Target, a DUF3168 domain-containing protein from Microbulbifer: MIEQSLTTWLRALGATSVRPLFLQVDDAMPGITYTPVAERSSLGIDGTPDTQVSQIQIDVWALSYNDVKSLAQSVMDLNGFAGDFSGLHVGLVEAARNFEDFDAETRRYRVSIDLTIYS

Starting binder, a 90-residue minibinder: DKLTKEELERFIEELENAPESELQEYRGKFFNFIKFAMENGLISPEVKEVLKKAMEKFREEFKKAKGKNRKRYFLLLTAAAEAAKLAANQ

Backbone model:
């Protein structure tokens, strides 16, 4: 399942907490949330599924600007990756920066990244 | 009968030094090796520590790497991370 592989990758890159949708108040930083946006199959010549396309918003959170930028860059460096991961074939990963902000209530910096994973 | 520290260290070295054209094959063999060991109760605390150390090493190398070496160390890092997760399920 793509989400299990994704969380393993994000923790391996250095995220201490990886959660769907949102982080809890006491989650350790740096943290990453993932939000599935869309999932679709493209069809092959014979009408059978050819490629699974998953669109996922990745939010990287940290308590310092340097930390959030460092982890976000590691996520961005996934752009162009392909390979087999625990029985999941990934044909291509595309990564694009979306926006950056700061949440004053939690005092956390965020970098948002859009991933598109072709599997 | 237990997977030895030395056997695992040798496999990790082979994986790290695998030619680019063979890297995915070695990753697959490595994952299946750990899966077999986990399913048969052969994983020891020493083996888990070796996997953790490999993951830490590969993460540091990924941070330093540029170009195709960066992709290589991501593949090595994720191999170690997925193996460590699998071994923890024993």
């Amino acid at each position: 399942m793509i989400e299990q592989s994704l969380t393993t990758w994000l923790r391996a890159l250095g995220a201490t907490s990886v959660r769907p949708l949102f982080l809890q108040v006491d989650d350790a930083m740096p943290g990453i949330t993932y939000t599935p946006v869309a999932e679709r199959s493209s069809l092959g010549i014979d009408g059978t599924p050819d490629t699974q396309v998953s669109q996922i918003q990745i939010d990287v959170w940290a308590l310092s600007y340097n930390d959030v930028k460092s982890l976000a860059q590691s996520v961005m460096d996934l752009n162009g990756f392909a390979g087999d991961f625990s029985g999941l074939h990934v044909g291509l990963v595309e990564a694009a920066r979306n926006f950056e902000d700061f949440d004053a209530e939690t005092r956390r910096y965020r970098v948002s990244i859009d991933l598109t994973i072709y599997s | 009968d237990k997977l030895t520290k030395e056997e695992l260290e040798r496999f990790i070295e082979e994986l790290e030094n695998a030619p680019e054209s063979e890297l995915q094959e070695y990753r697959g063999k490595f994952f299946n090796f750990i899966k077999f060991a986990m399913e048969n109760g052969l994983i020891s605390p020493e083996v888990k520590e070796v996997l953790k150390k490999a993951m830490e090493k590969f993460r540091e190398e990924f941070k330093k790497a540029k170009g195709k070496n960066r992709k290589r160390y991501f593949l090595l890092l994720t191999a170690a991370a997925e193996a460590a997760k699998l071994a923890a399920n024993q």

The target site spans a helical stretch from S5 to L13, another from Q73 to L78, and the loop and strand residues from N79 to L88. Every structure and binding outcome here is computed from a model, and none is measured. Each variant is compared with its parent, the best design so far. The first parent is the starting binder, which has no reliable placement on the target.

## Variant 1

Problem: Are K71A, F74V and L77F together expected to keep, gain or lose binding?

Solution: They are expected to lose binding. All three lie in the binder's helix 4. Neither parent nor variant docks reliably, so contacts cannot explain the loss.

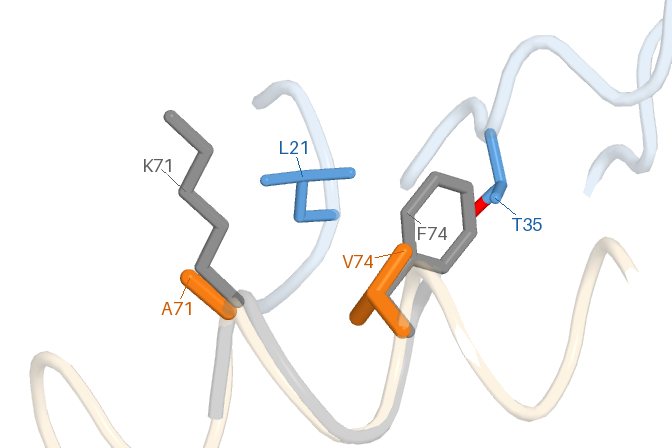
F74V and K71A near target L21 and T35, with the old binder laid onto the new pose, old side chains in gray, new ones in orange and target residues in blue. These views use one predicted model apiece and draw its polar contacts as dashes; the discussion ignores those that don't recur across predictions.

## Variant 2

Problem: Is predicted binding lower or higher after F31H?

Solution: Lower. This helix 2 substitution puts a smaller, more polar ring in place of phenylalanine. The binder's placement remains uncertain, leaving the cause open.

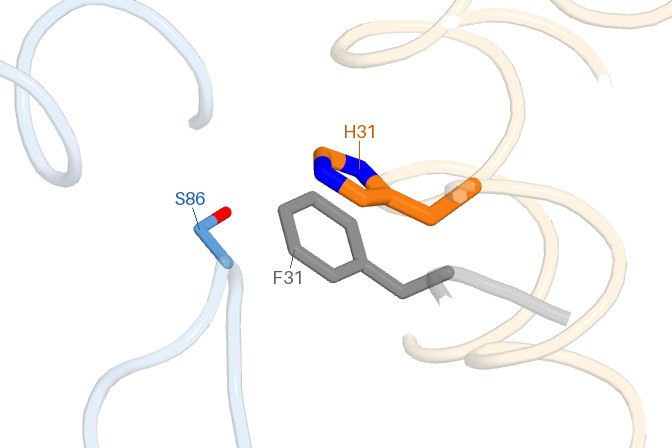
F31H beside target S86.

## Variant 3

Problem: With R59K and A81H, is the binder predicted to be worse than its parent?

Solution: Yes, it is predicted to bind worse. Helix 3 keeps a positive charge while helix 4 gains bulk, but there is no dependable interface in which to judge either change.

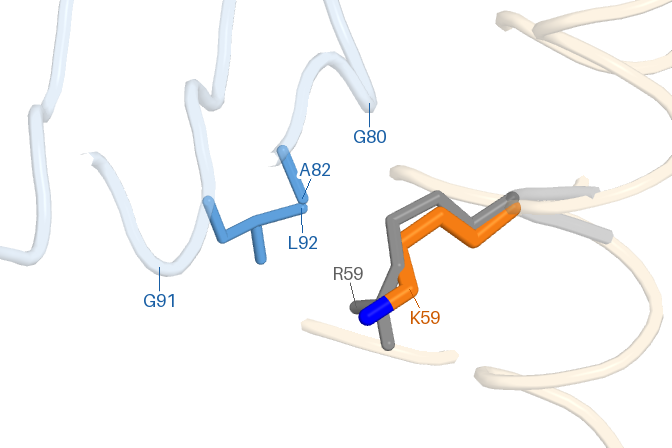
R59K near target G80, A82, G91 and L92, with the old binder laid onto the new pose.

## Variant 4

Problem: Do R59M, F74W and A81S weaken or strengthen modelled binding?

Solution: They weaken it. Helix 3 loses a charge, and helix 4 gains a larger ring and a hydroxyl. Again, no trustworthy contacts are available to explain the result.

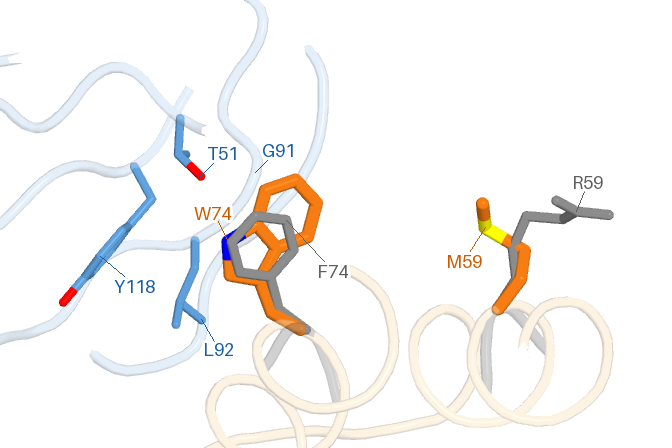
F74W and R59M near target T51, G91, L92 and Y118, with the old binder laid onto the new pose.

## Variant 5

Problem: Is there any predicted binding benefit from F62V?

Solution: None; it is a predicted liability. Valine is smaller and generally less suited to a helix, which might matter in helix 3, but the pose is still unresolved. The starting binder remains the parent.

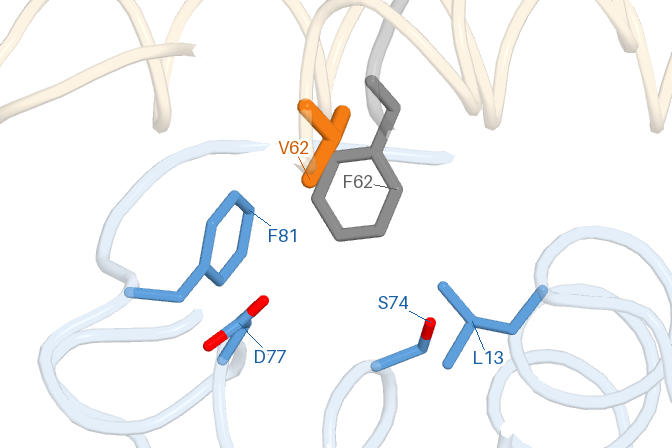
F62V with target L13, S74, D77 and F81.

## Variant 6

Problem: What do F74L and T78I do to the modelled interaction?

Solution: They tighten it greatly, and a credible pose appears. In helix 4, binder L74 rests against target D77 and L78, while binder I78 nestles among target W9, F81 and F85.

Replacing threonine's hydroxyl with hydrocarbon plausibly suits that aromatic cluster, and leucine may fit the neighboring surface better than a rigid ring. The two effects cannot be separated here. Both substitutions are carried forward.

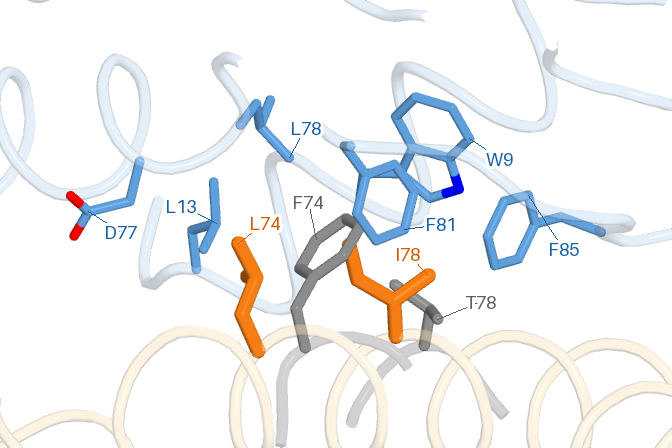
F74L and T78I with target W9, L13, D77, L78, F81 and F85.

## Variant 7

Problem: Is F62H expected to keep, gain or lose binding?

Solution: It is expected to gain binding. In helix 3, binder F62 touches target L13, S74 and D77. Histidine keeps the contact with S74 and hydrogen bonds to D77, while binder L77 now meets target L13.

A ring that can donate a hydrogen bond probably suits the aspartate better than phenylalanine does; the valine tried earlier offers neither ring nor donor. H62 joins the parent.

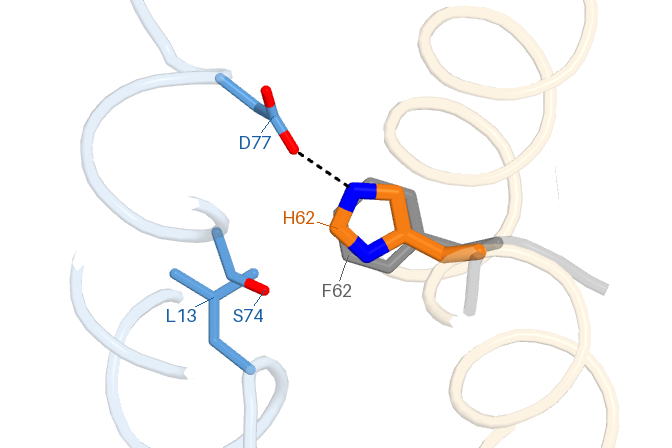
F62H with target L13, S74 and D77.

## Variant 8

Problem: Is predicted binding lower or higher after R27I, L75E and E82M?

Solution: Much higher. In helix 4, binder E82 hydrogen bonds to target W9 and S86 and touches F85. Methionine gives up those bonds and lies against target W9, F85 and L88, a nonpolar surface that plausibly favors its flexible, oily side chain.

Binder positions 27 and 75 keep their partners, target F85 for the first and F81 and F85 for the second. Binder F31 gains contact with target F85, and binder Q24 touches target G83 and shifts its hydrogen bond from the backbone of A82 to that of D84. Position 82 changes contacts most clearly, but the gain belongs to the set, and all three substitutions are kept.

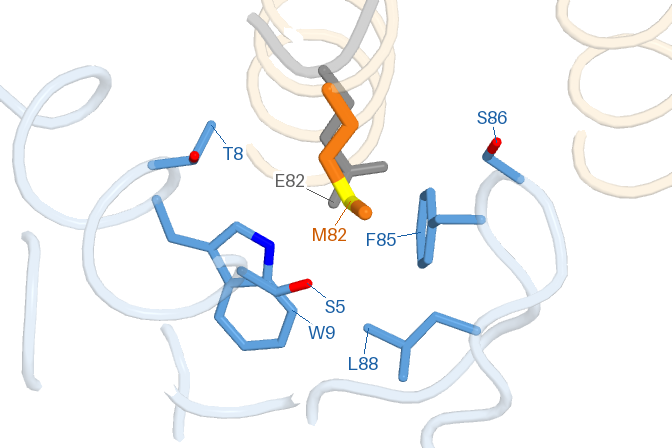
E82M with target S5, T8, W9, F85, S86 and L88.

## Variant 9

Problem: With I78D, is the binder predicted to be worse than its parent?

Solution: Yes, far worse in the prediction, and it no longer docks reliably. Binder I78 sits among target W9, F81 and F85. Aspartate there would bury a charge with little to compensate it, so this lone substitution argues for a nonpolar residue. I78 stays.

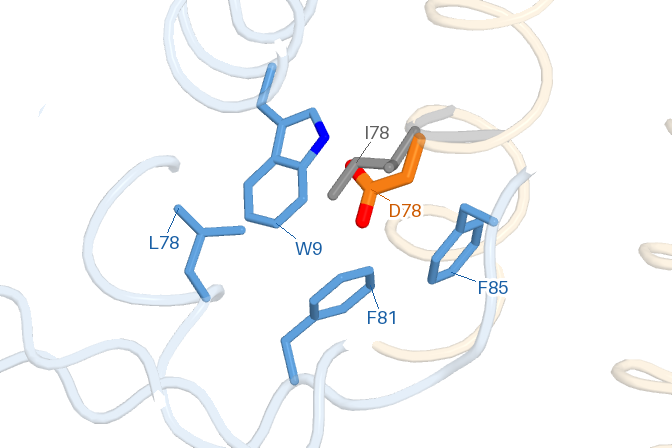
I78D with target W9, L78, F81 and F85, with the variant laid onto the earlier design's pose.

## Variant 10

Problem: Do Q24N and F31I weaken or strengthen modelled binding?

Solution: They weaken it. In helix 2, binder Q24 reaches target G83 and the backbone of D84, whereas the shorter asparagine finds no lasting partner. Binder F31 touches target F85 and S86, but isoleucine keeps only F85.

Binder E75 and A79 also slip from target F85, and binder H62 rests less closely against target D77. Reduced reach at either position could be responsible. The parent is unchanged.

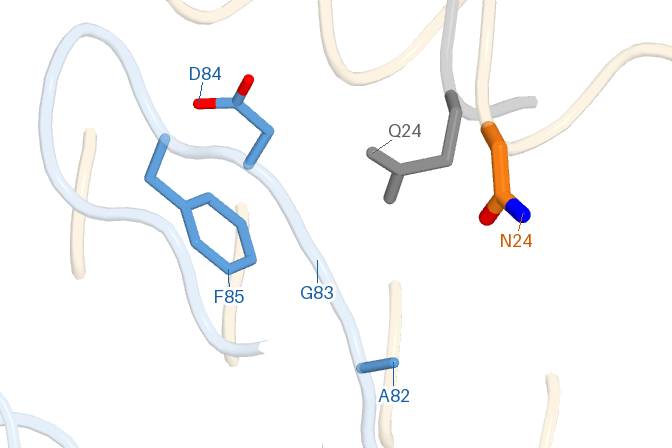
Q24N with target A82, G83, D84 and F85.

## Variant 11

Problem: Is there any predicted binding benefit from R59I, L77I and M82I?

Solution: None; together they are a large predicted liability, and the pose becomes uncertain. In the parent, binder R59 hydrogen bonds to the backbone of target A12 and touches L13. Binder L77 covers target A12 and L13, and binder M82 meets target W9, F85 and L88.

Isoleucine cannot make arginine's side-chain bond, and its branching near the backbone may spoil the other two fits. No single cause is isolated, and none of the three is kept.

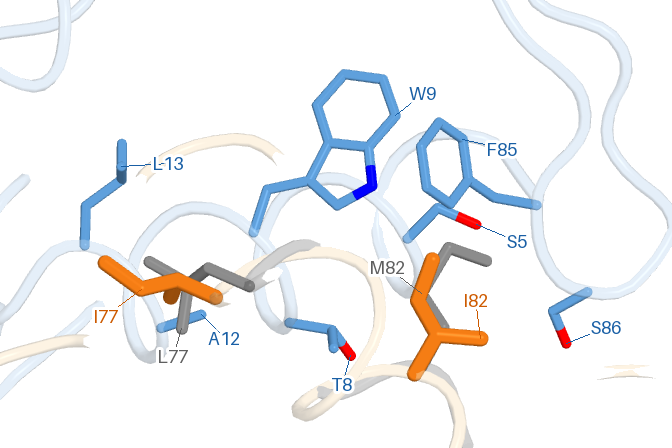
M82I and L77I with target S5, T8, W9, A12, L13, F85 and S86.

## Variant 12

Problem: What do F31M and I78V do to the modelled interaction?

Solution: They loosen it. Binder V78 still meets target W9, F81 and F85, though with one carbon less to fill the space. Binder M31 loses the ring's contacts with target F85 and S86, instead bonding to S86 through its own backbone.

Binder Q24 and I27 lose their target contacts, while binder M82 gains target T8. Thinner coverage of the aromatic patch is a possible cause, but either substitution could account for it. Both are discarded.

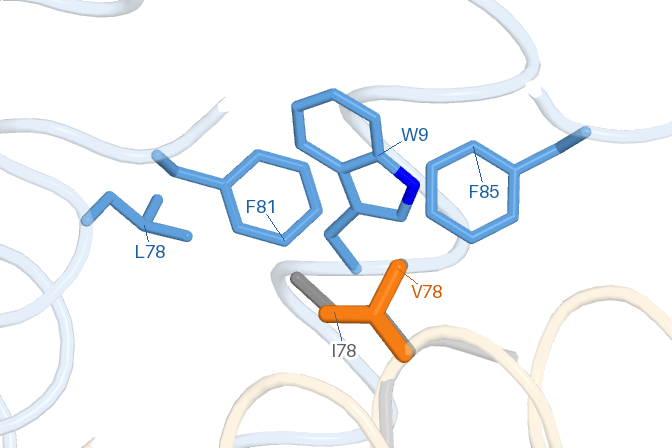
I78V with target W9, L78, F81 and F85.

## Variant 13

Problem: Is R70D expected to keep, gain or lose binding?

Solution: It is expected to lose a great deal, along with its reliable pose. Binder R70, in helix 4, lies against target D77 and forms a salt bridge with it. Aspartate removes that pairing and would set like charges near each other, a likely explanation for the drop. R70 stays.

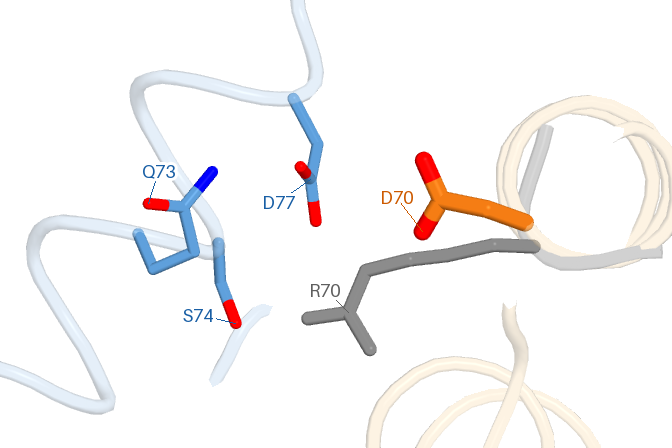
R70D with target Q73, S74 and D77, with the variant laid onto the earlier design's pose.

## Variant 14

Problem: Is predicted binding lower or higher after K71R and L74A?

Solution: Much lower. Binder K71 only grazes target N79 and G80, whereas arginine hydrogen bonds to both backbones and rests on G80. Alanine, however, loses the hold that binder L74 has on target D77 and L78. Binder Q24 also loses its close contact with target G83, and binder E75 leaves target F85.

The gap at position 74 probably outweighs the new bonds, although arginine is not tested alone. Neither substitution is kept.

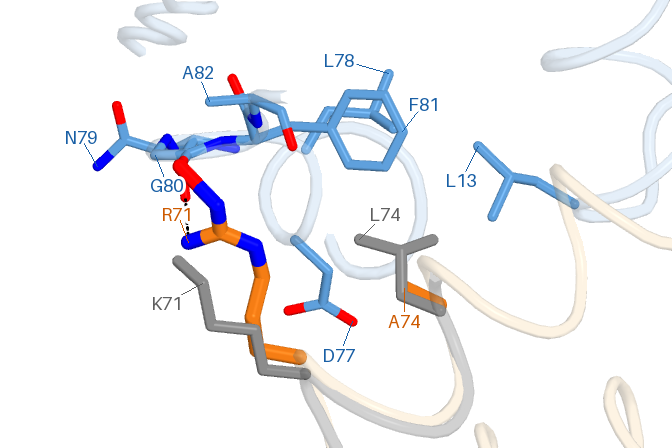
K71R and L74A with target L13, D77, L78, N79, G80, F81 and A82.

## Variant 15

Problem: With Y26K and F31Y, is the binder predicted to be worse than its parent?

Solution: No, it is predicted to bind better. Binder position 26, in helix 2, has no lasting target contact before or after. Binder Y31 keeps the ring against target F85 and S86 and adds a hydroxyl, which may suit this partly polar edge.

Binder K35 gains a hydrogen bond to target S86, and binder M82 reaches target T8. Binder Q24 and I27 largely withdraw, as in variant 12, so their contacts appear dispensable. Both substitutions are carried forward, with the credit unassigned.

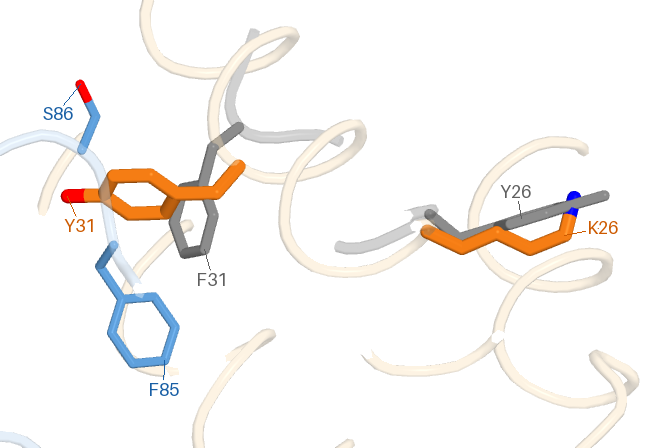
F31Y and Y26K with target F85 and S86.

## Variant 16

Problem: Do I27L and Y31F weaken or strengthen modelled binding?

Solution: They weaken it. Binder I27 only brushes target F85, and leucine makes no lasting contact. Binder F31 still meets target F85 and S86, but the bond from binder K35 to S86 disappears.

That bond comes and goes with tyrosine, suggesting that Y31 helps support it, although position 31 changes alongside another residue both times. The parent stands.

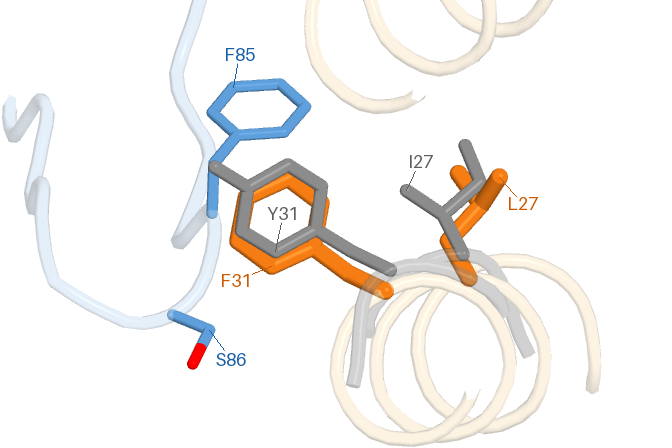
Y31F and I27L with target F85 and S86.

## Variant 17

Problem: Is there any predicted binding benefit from Q24K, H62M and L74R?

Solution: None; they are a large predicted liability, leaving no reliable pose. Binder Q24 merely skims target A82 and G83, so the other positions seem likelier causes. Methionine cannot replace the hydrogen bond from binder H62 to target D77. Arginine at binder position 74 might pair with D77, but it also brings a long, charged side chain to where leucine meets target L78. All three are discarded.

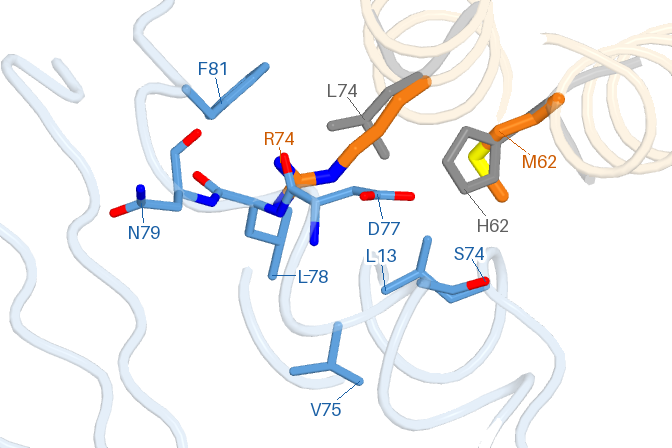
L74R and H62M with target L13, S74, D77, L78 and F81, with the variant laid onto the earlier design's pose.

## What the target wants

The best design is variant 15, carrying Y26K, R27I, F31Y, F62H, F74L, L75E, T78I and E82M. It has a confidently modelled interface and is predicted to bind far better than the starting binder.

Its sequence: DKLTKEELERFIEELENAPESELQEKIGKFYNFIKFAMENGLISPEVKEVLKKAMEKFREEHKKAKGKNRKRYLELLIAAAMAAKLAANQ

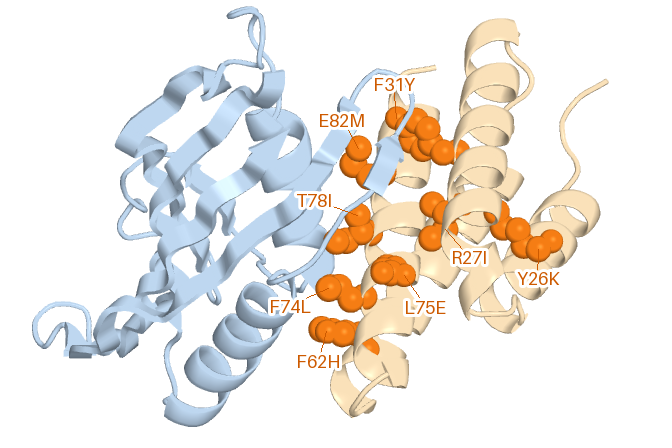
The whole final complex, with the target in pale blue, the binder in pale orange and side chains that differ from the start as orange spheres.

The predictions favor a nonpolar face on the binder's helix 4. Binder I78 sits among target W9, F81 and F85, and binder M82 spans target S5, T8, W9 and F85. Binder L74 covers target D77 and L78, and binder L77 covers target A12 and L13.

Around that core, they favor polar partners: a positive charge at binder position 70 and a hydrogen-bonding ring at 62, both facing target D77. An aromatic ring at binder position 31, preferably tyrosine, suits target F85 and S86. Binder K35 bonds to target S86, binder R59 and K71 bond to the backbones of target A12 and G80, and binder E75 rests on target F81, though the individual value of these contacts is untested.

The clearest things to avoid are negative charges at binder positions 70 and 78. With less certainty, since these changes come in groups, the predictions also disfavor alanine or arginine at 74, a smaller residue at 78, losing the ring at 31 or 62, and isoleucine at 59, 77 and 82.